The target was the sporulation initiation factor Spo0A C-terminal domain-containing protein from Cuneatibacter sp. NSJ-177: MYTKLVKSVILRIAGRPTAIGYRQLTKAVTLVYQSGGTDRNLTTVIYPQIAEEMGSTPQTVARNIARAVEDCWEHGDRKNLEGIARRRLNEKPSPGELIYYIYQYCADMLDGRIKQ

The starting binder was a 125-residue nanobody: QVQLQESGGGLVQAGGSLRLSCAASGRTDSIFFMGWFRQAPGKEREFVAAILWDVDFTKYVDSVKGRFTISRDNSKNTVYLEMNSLKPEDTAVYYCGAIIRIGSLGITPEEYDYWGQGTQVTVSS

The predicted pose of the binder on its target:
Amino acid sequence: MYTKLVKSVILRIAGRPTAIGYRQLTKAVTLVYQSGGTDRNLTTVIYPQIAEEMGSTPQTVARNIARAVEDCWEHGDRKNLEGIARRRLNEKPSPGELIYYIYQYCADMLDGRIKQ
Amino acid sequence: QVQLQESGGGLVQAGGSLRLSCAASGRTDSIFFMGWFRQAPGKEREFVAAILWDVDFTKYVDSVKGRFTISRDNSKNTVYLEMNSLKPEDTAVYYCGAIIRIGSLGITPEEYDYWGQGTQVTVSS
Repeated sequence: MYTKLVKSVILRIAGRPTAIGYRQLTKAVTLVYQSGGTDRNLTTVIYPQIAEEMGSTPQTVARNIARAVEDCWEHGDRKNLEGIARRRLNEKPSPGELIYYIYQYCADMLDGRIKQ
Repeated sequence: QVQLQESGGGLVQAGGSLRLSCAASGRTDSIFFMGWFRQAPGKEREFVAAILWDVDFTKYVDSVKGRFTISRDNSKNTVYLEMNSLKPEDTAVYYCGAIIRIGSLGITPEEYDYWGQGTQVTVSS
């Protein structure tokens, strides 16, 4: 369920959602969720793990994700991007910032039990 | 611009069933959430159920879990609320709502951008 929700959110912010960087962004957000949301090791843990799974290098993963972030900013829906960030954005977010915006919004969606 | 039209309300005996429909028209490609709310006399509009437009992600208020099912048919731009095992306390005007921008959780009326006119559901004891 979490990964499907992440993909749905990415479709709403992406400029060109078929780019490989969006698949790798989805995996990055999912790995952060599986670690409980406090993993600070993007370059030492997350990106190398994606690279191993996808037959790539951590440097290539970082570049592809950075290109996806740039695509969201330049060609995507800026209001939706600000929606998931829960703030106005005056500049392009870093890859780490976007990963955590998507992670937190999707986690908040799943946590809801609605009592009456 | 999105327009919503509810239908399917009526009078039913306790323990009975009803199926509500909400037909969306206009710029429906922008819809992110569709939801059902209800308002009993003298009460605030309260959350019942919601569904994401693109995936089968659903939410329910606890009091209707196991009795109500929200579903969608995107080919008809329509959302349904199947209501089973109805109780007198389910009596209300039921409203369909739509959210067109993300960043919401889909559970409060203030998050919804568009509303239908409502359909009355009355459950007699």

The site comprised target helix residues, including Leu5, Ser8, Arg12, Asn80, Ile84, Tyr105 and Met109, and loop residues, including Met1, Ile114 and Gln116. The binder's CDR1 and CDR2 converged on Arg12 and Met109, its CDR3 lay along Tyr105, and its framework met Ile114 and Gln116. Numbering is sequential along each chain and follows no antibody scheme. All structures and effects on binding were computed, so they are plausible estimates and not measurements. Each variant was compared with the template, the best design up to that point.

The CDR1 swap F33I was predicted to be harmless. The binder's Phe33 had rested against target Met109, whereas the smaller isoleucine only grazed it. That contact appeared dispensable, and the template kept Phe33.

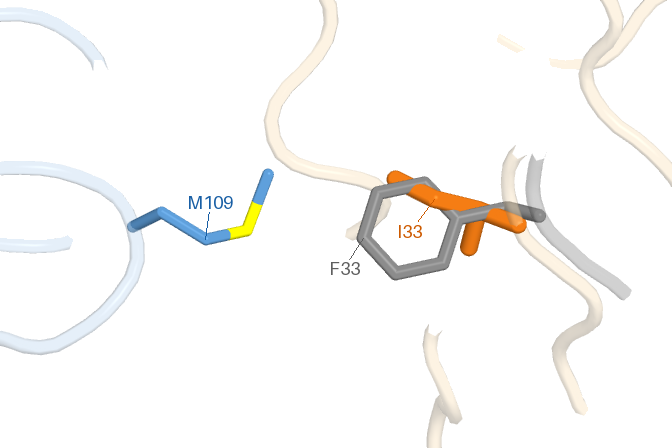
F33I beside target Met109, with the old side chain gray, the new one orange and target residues blue. Throughout, dashed lines are the polar contacts of just the one model drawn; the discussion ignores those that don't recur across predictions.

Predicted affinity fell sharply with F32E, D54T, I102S and G103T together, and no reliable complex emerged. In the template, binder Phe32 and Ile102 lay against target Arg12, binder Asp54 formed a salt bridge with it, and the Gly103 backbone hydrogen-bonded to target Tyr105. Stripping two hydrophobic side chains and a charge partner from around one arginine may have been responsible, but no swap was isolated.

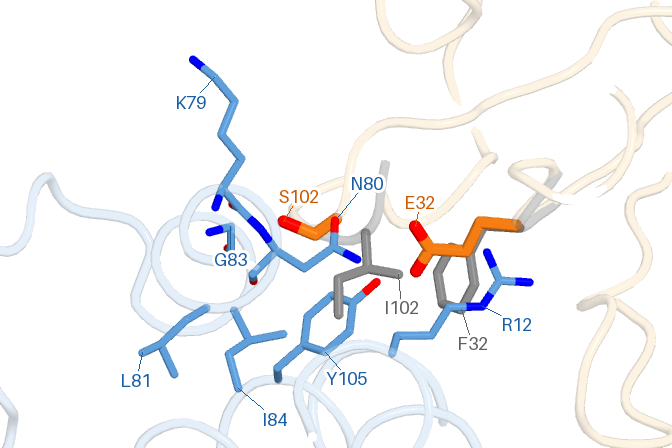
I102S and F32E laid onto the template's pose, near target Arg12, Asn80, Ile84 and Tyr105.

F32Q alone was predicted to be harmful. The binder's phenylalanine had contacted both Arg12 and Tyr105 of the target; glutamine hydrogen-bonded to Arg12 but no longer reached Tyr105. Although binder Phe57 gained target Leu5, the backbone hydrogen bonds from binder Ser30 and Ile31 to Arg12, and from Gly103 to Tyr105, disappeared. The ring probably helped hold these neighbors in register.

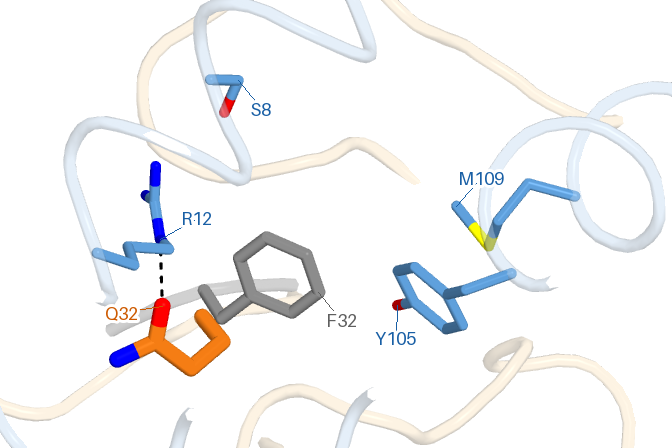
F32Q with target Ser8, Arg12, Tyr105 and Met109.

Combining F57K, I102V, S104G and L105M gave a large predicted loss. The binder's Phe57 in CDR2 had covered target Met1, Met109 and Leu110, while its three CDR3 residues had engaged the surface around target Asn80 and Tyr105. The variant could not be placed with confidence. A charge facing hydrophobic residues was one plausible cause, and added flexibility from glycine another.

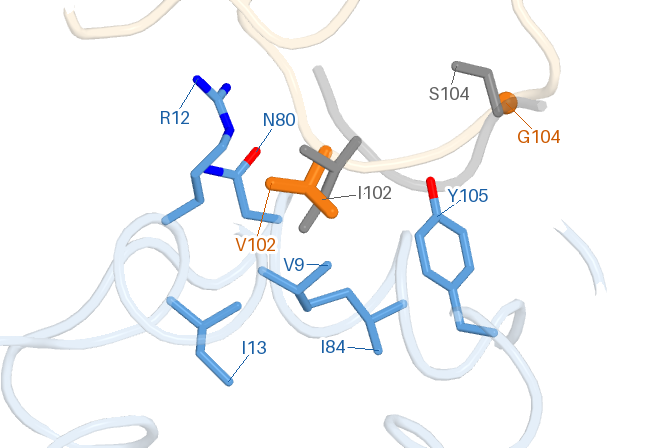
I102V and S104G near target Arg12, Asn80, Ile84 and Tyr105.

Computed binding also went far down with F33L, V55H, F57L and I102V, leaving the binding mode uncertain. Binder Val55 had only skimmed target Lys4 and Ser8, but both replaced phenylalanines had touched target Met109. Losing two rings there may have mattered, although the swaps could not be separated.

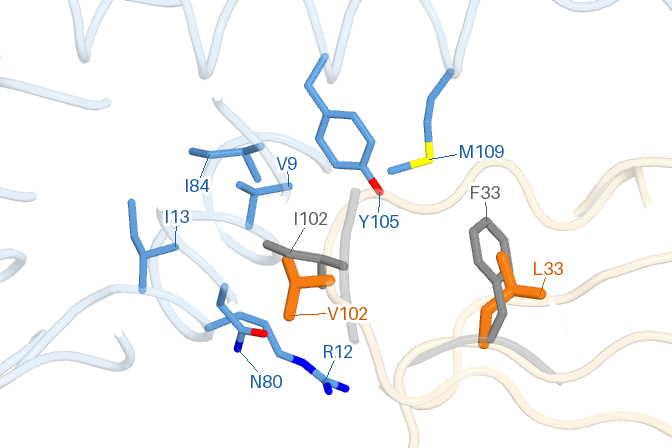
I102V and F33L superimposed on the template's pose, with target Arg12, Asn80, Ile84 and Met109.

The set F57Y, I102E, S104R and L105M was predicted to be severely damaging and yielded no dependable structure. It put two charges into a CDR3 stretch that had bound through nonpolar side chains and backbone hydrogen bonds. Glutamate may have suited the spot beside target Ile84 poorly, despite the nearby Arg12.

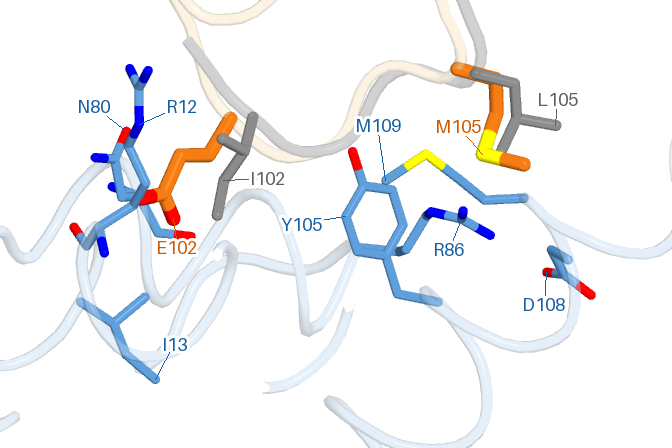
I102E and L105M laid onto the template's pose, near target Arg12, Asn80, Tyr105 and Met109.

Predicted affinity fell with D56S in CDR2. Binder Asp56 had merely brushed target Met1, and serine made no lasting contact. Elsewhere, binder Ser30 lost its hydrogen bond to target Arg12, and binder Lys59 and Val61 lost contact with target Ile114 and Gln116, respectively. These scattered changes suggested an indirect effect, perhaps through loop shape.

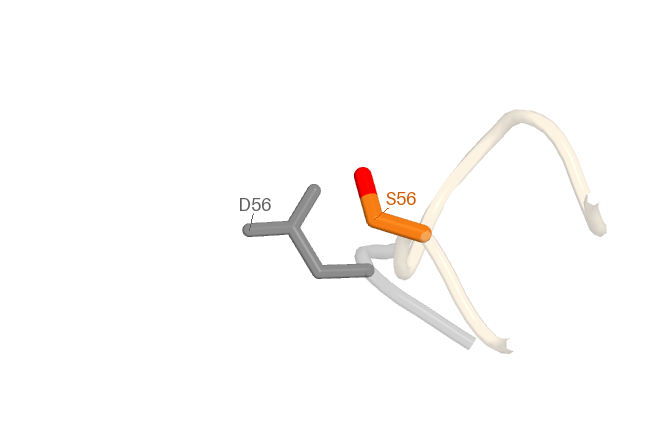
D56S, with no target residue close enough to be drawn.

A steep predicted loss followed I31V, F32W, F33L and G103R, with no credible placement on the target. Binder positions 31 and 103 had supplied backbone hydrogen bonds to target Arg12 and Tyr105, and Phe32 had touched both residues. Tryptophan and arginine may have crowded this junction.

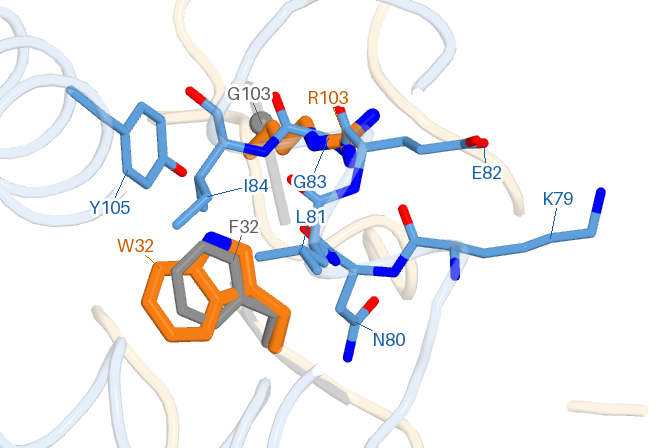
G103R and F32W superimposed on the template's pose, near target Asn80, Ile84 and Tyr105.

W53D, V55W, G103I and L105W together were predicted to be very harmful, and the complex was poorly defined. Binder Trp53 had made no persistent target contact and Val55 very little, whereas Leu105 had nestled against target Tyr105, Asp108 and Met109. Three swaps added bulk, including one at the hydrogen-bonded Gly103, so steric interference was a possible explanation.

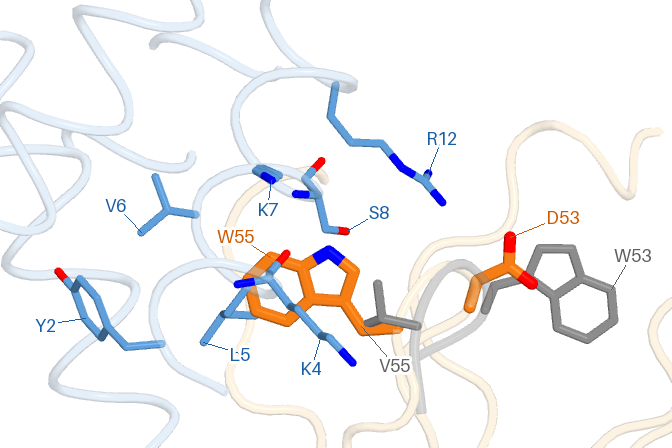
V55W and W53D laid onto the template's pose, near target Lys4, Leu5, Ser8 and Arg12.

With F33W, predicted affinity rose. Like phenylalanine, the binder's tryptophan lay against target Met109, and binder Phe57 now also reached target Leu5. The broader ring may have settled this hydrophobic cluster, since methionine pairs well with aromatic faces. This variant became the template.

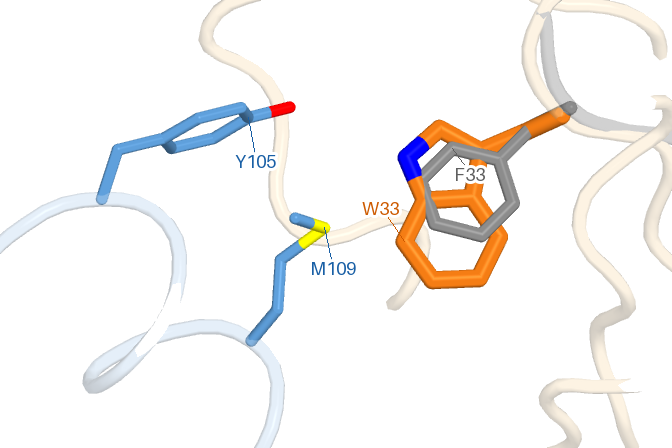
F33W with target Tyr105 and Met109.

Computed binding dropped steeply with D54E, V55S, F57G and G103L, and no trustworthy arrangement was found. In the new template, binder Asp54 both hydrogen-bonded to target Ser8 and paired with Arg12. Glutamate kept the charge but changed its reach, while the other swaps removed the ring at binder position 57 and added bulk at 103. Any of these could have contributed.

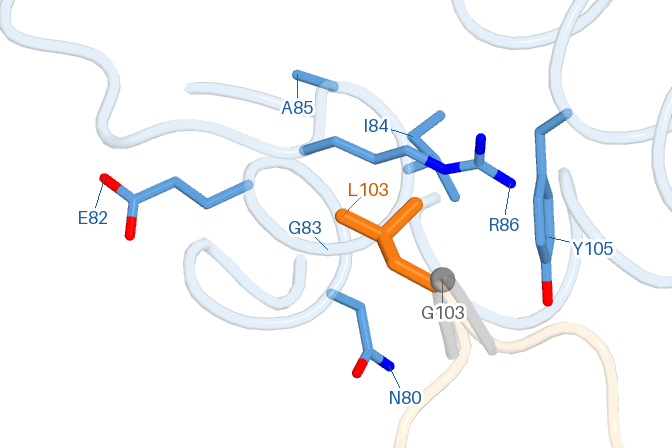
G103L superimposed on the template's pose, near target Asn80, Ile84, Arg86 and Tyr105.

I99T in CDR3 was predicted to be tolerated. Neither side chain made sustained contact with the target, and a new contact between binder Val55 and target Lys4 brought no clear benefit. The template was unchanged.

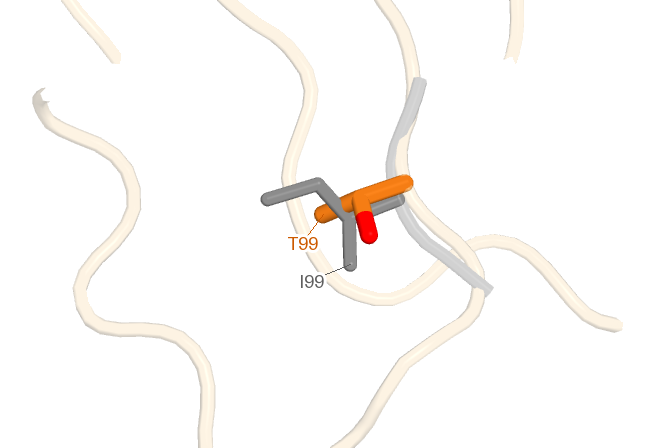
I99T, with no target residue within drawing range.

D29K, I100T, I102V and L105M together gave a predicted gain. Binder Lys29 came just within reach of target Arg12, and position 100 stayed off the interface. Binder Val102 kept target Arg12 and Asn80, traded Ile84 for Tyr105, and added a backbone hydrogen bond to Asn80. Binder Met105 retained leucine's three partners, while Lys59 lost its hydrogen bond to the target Met109 backbone.

The shorter valine may have let CDR3 sit closer, but no single swap could be credited. I102V and L105M had both appeared in earlier heavy predicted losses, which evidently depended on the accompanying changes. All four swaps were carried into the template.

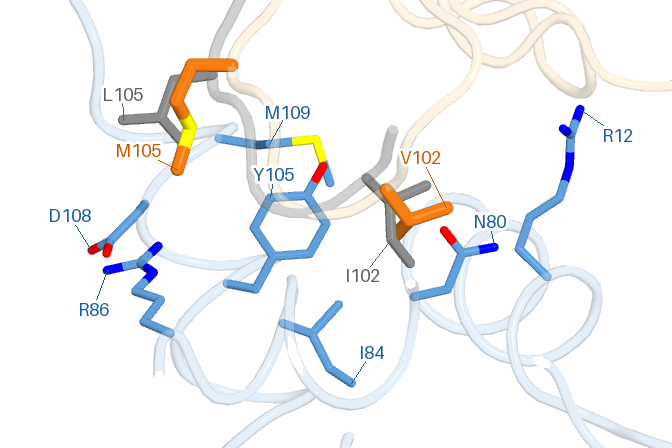
I102V and L105M with target Arg12, Asn80, Ile84, Tyr105, Asp108 and Met109.

Computed binding went down with F57G. The binder's ring had spanned target Met1, Leu5, Met109 and Leu110, and glycine left only a faint touch on Met1. New contacts from binder Val102 to target Val9 and Ile84 apparently did not compensate for uncovering this patch.

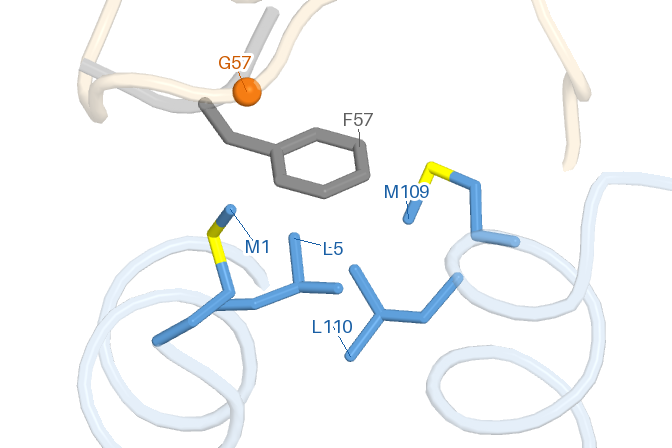
F57G with target Met1, Leu5, Met109 and Leu110.

F57K was likewise predicted to be damaging. The binder's lysine still lay along target Met1 and Leu110 but missed Leu5 and Met109. Binder Arg101 gained a salt bridge to target Asp77 and contact with Lys79, and binder Val102 reached target Val9, without offsetting the loss. A narrow, charged chain seemed a poor substitute for a broad nonpolar ring.

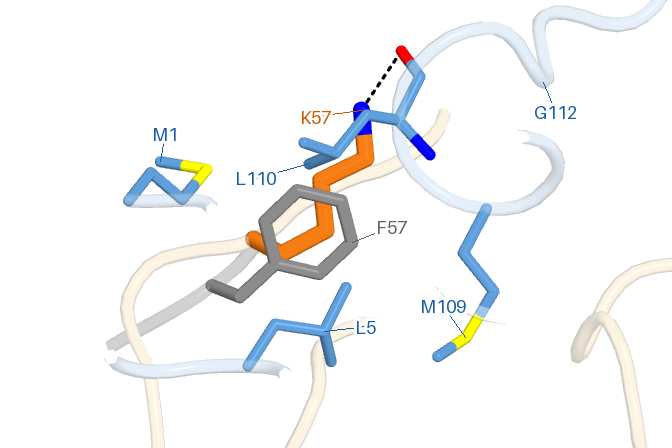
F57K with target Met1, Leu5, Met109 and Leu110.

W33V left predicted affinity about the same. The binder's valine lost target Met109, and binder Phe57 withdrew from both Leu5 and Met109. However, binder Leu52 picked up those two residues, and Phe32 also met Leu5. Neighbors thus seemed able to cover for a smaller residue at position 33. The template retained Trp33.

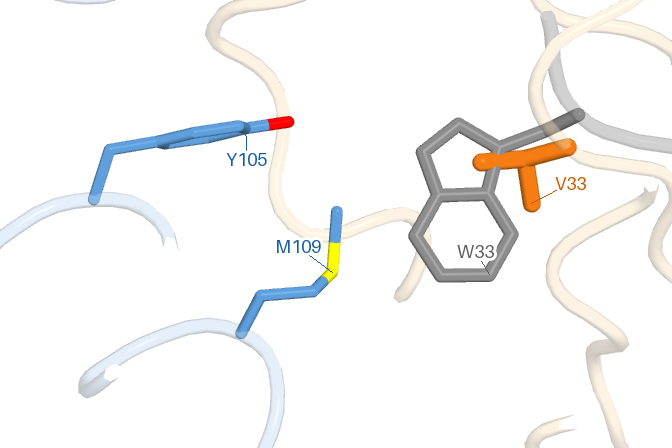
W33V with target Tyr105 and Met109.

The CDR1 swap M34V was predicted to be harmless. Neither methionine nor valine engaged the target consistently, which fitted the lack of effect, and the swap was not kept.

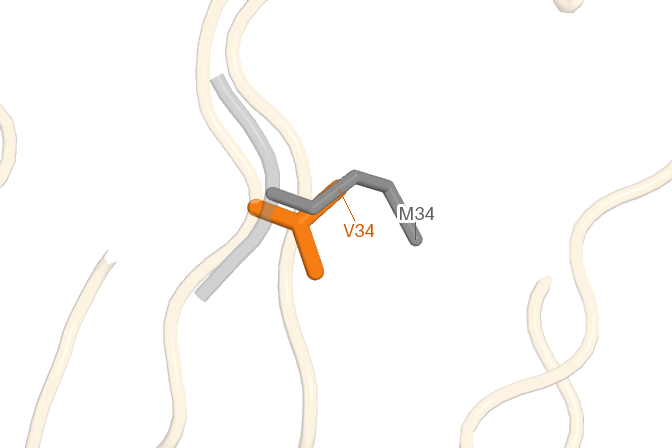
M34V, with no target residue near enough to be shown.

The best design carried D29K, F33W, I100T, I102V and L105M. It had a confidently modelled interface and far higher predicted affinity than the starting binder: QVQLQESGGGLVQAGGSLRLSCAASGRTKSIFWMGWFRQAPGKEREFVAAILWDVDFTKYVDSVKGRFTISRDNSKNTVYLEMNSLKPEDTAVYYCGAITRVGSMGITPEEYDYWGQGTQVTVSS

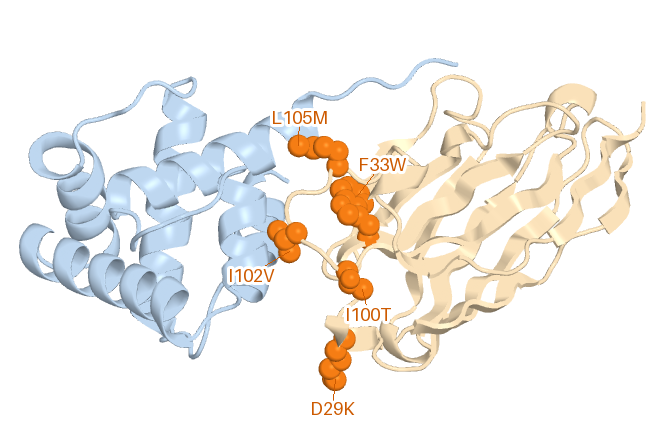
The whole final complex, with the target pale blue, the binder pale orange and the side chains changed from the start as orange spheres.

Overall, the predictions favored nonpolar cover for the target's Met1, Leu5, Met109 and Leu110, best supplied by phenylalanine at binder position 57. Tryptophan improved on phenylalanine at position 33, although smaller aliphatic residues were tolerated there. Around target Arg12 and Tyr105, the favored arrangement had the ring of binder Phe32, the charge of Asp54, and backbone hydrogen bonds from Ser30, Ile31, Gly103 and Ser104. Compact Val102 and flexible Met105 completed the hydrophobic face of CDR3, while binder Phe47, Val61, Asp62, Ser63 and Ile107 held the target's Ile114 to Gln116 tail.

The predictions argued against glutamine at binder position 32, glycine or lysine at 57, and serine at 56. Every variant that replaced Gly103, changed Asp54 or put a polar residue at 102 showed a large predicted loss, but always alongside other swaps, so those cautions remained tentative.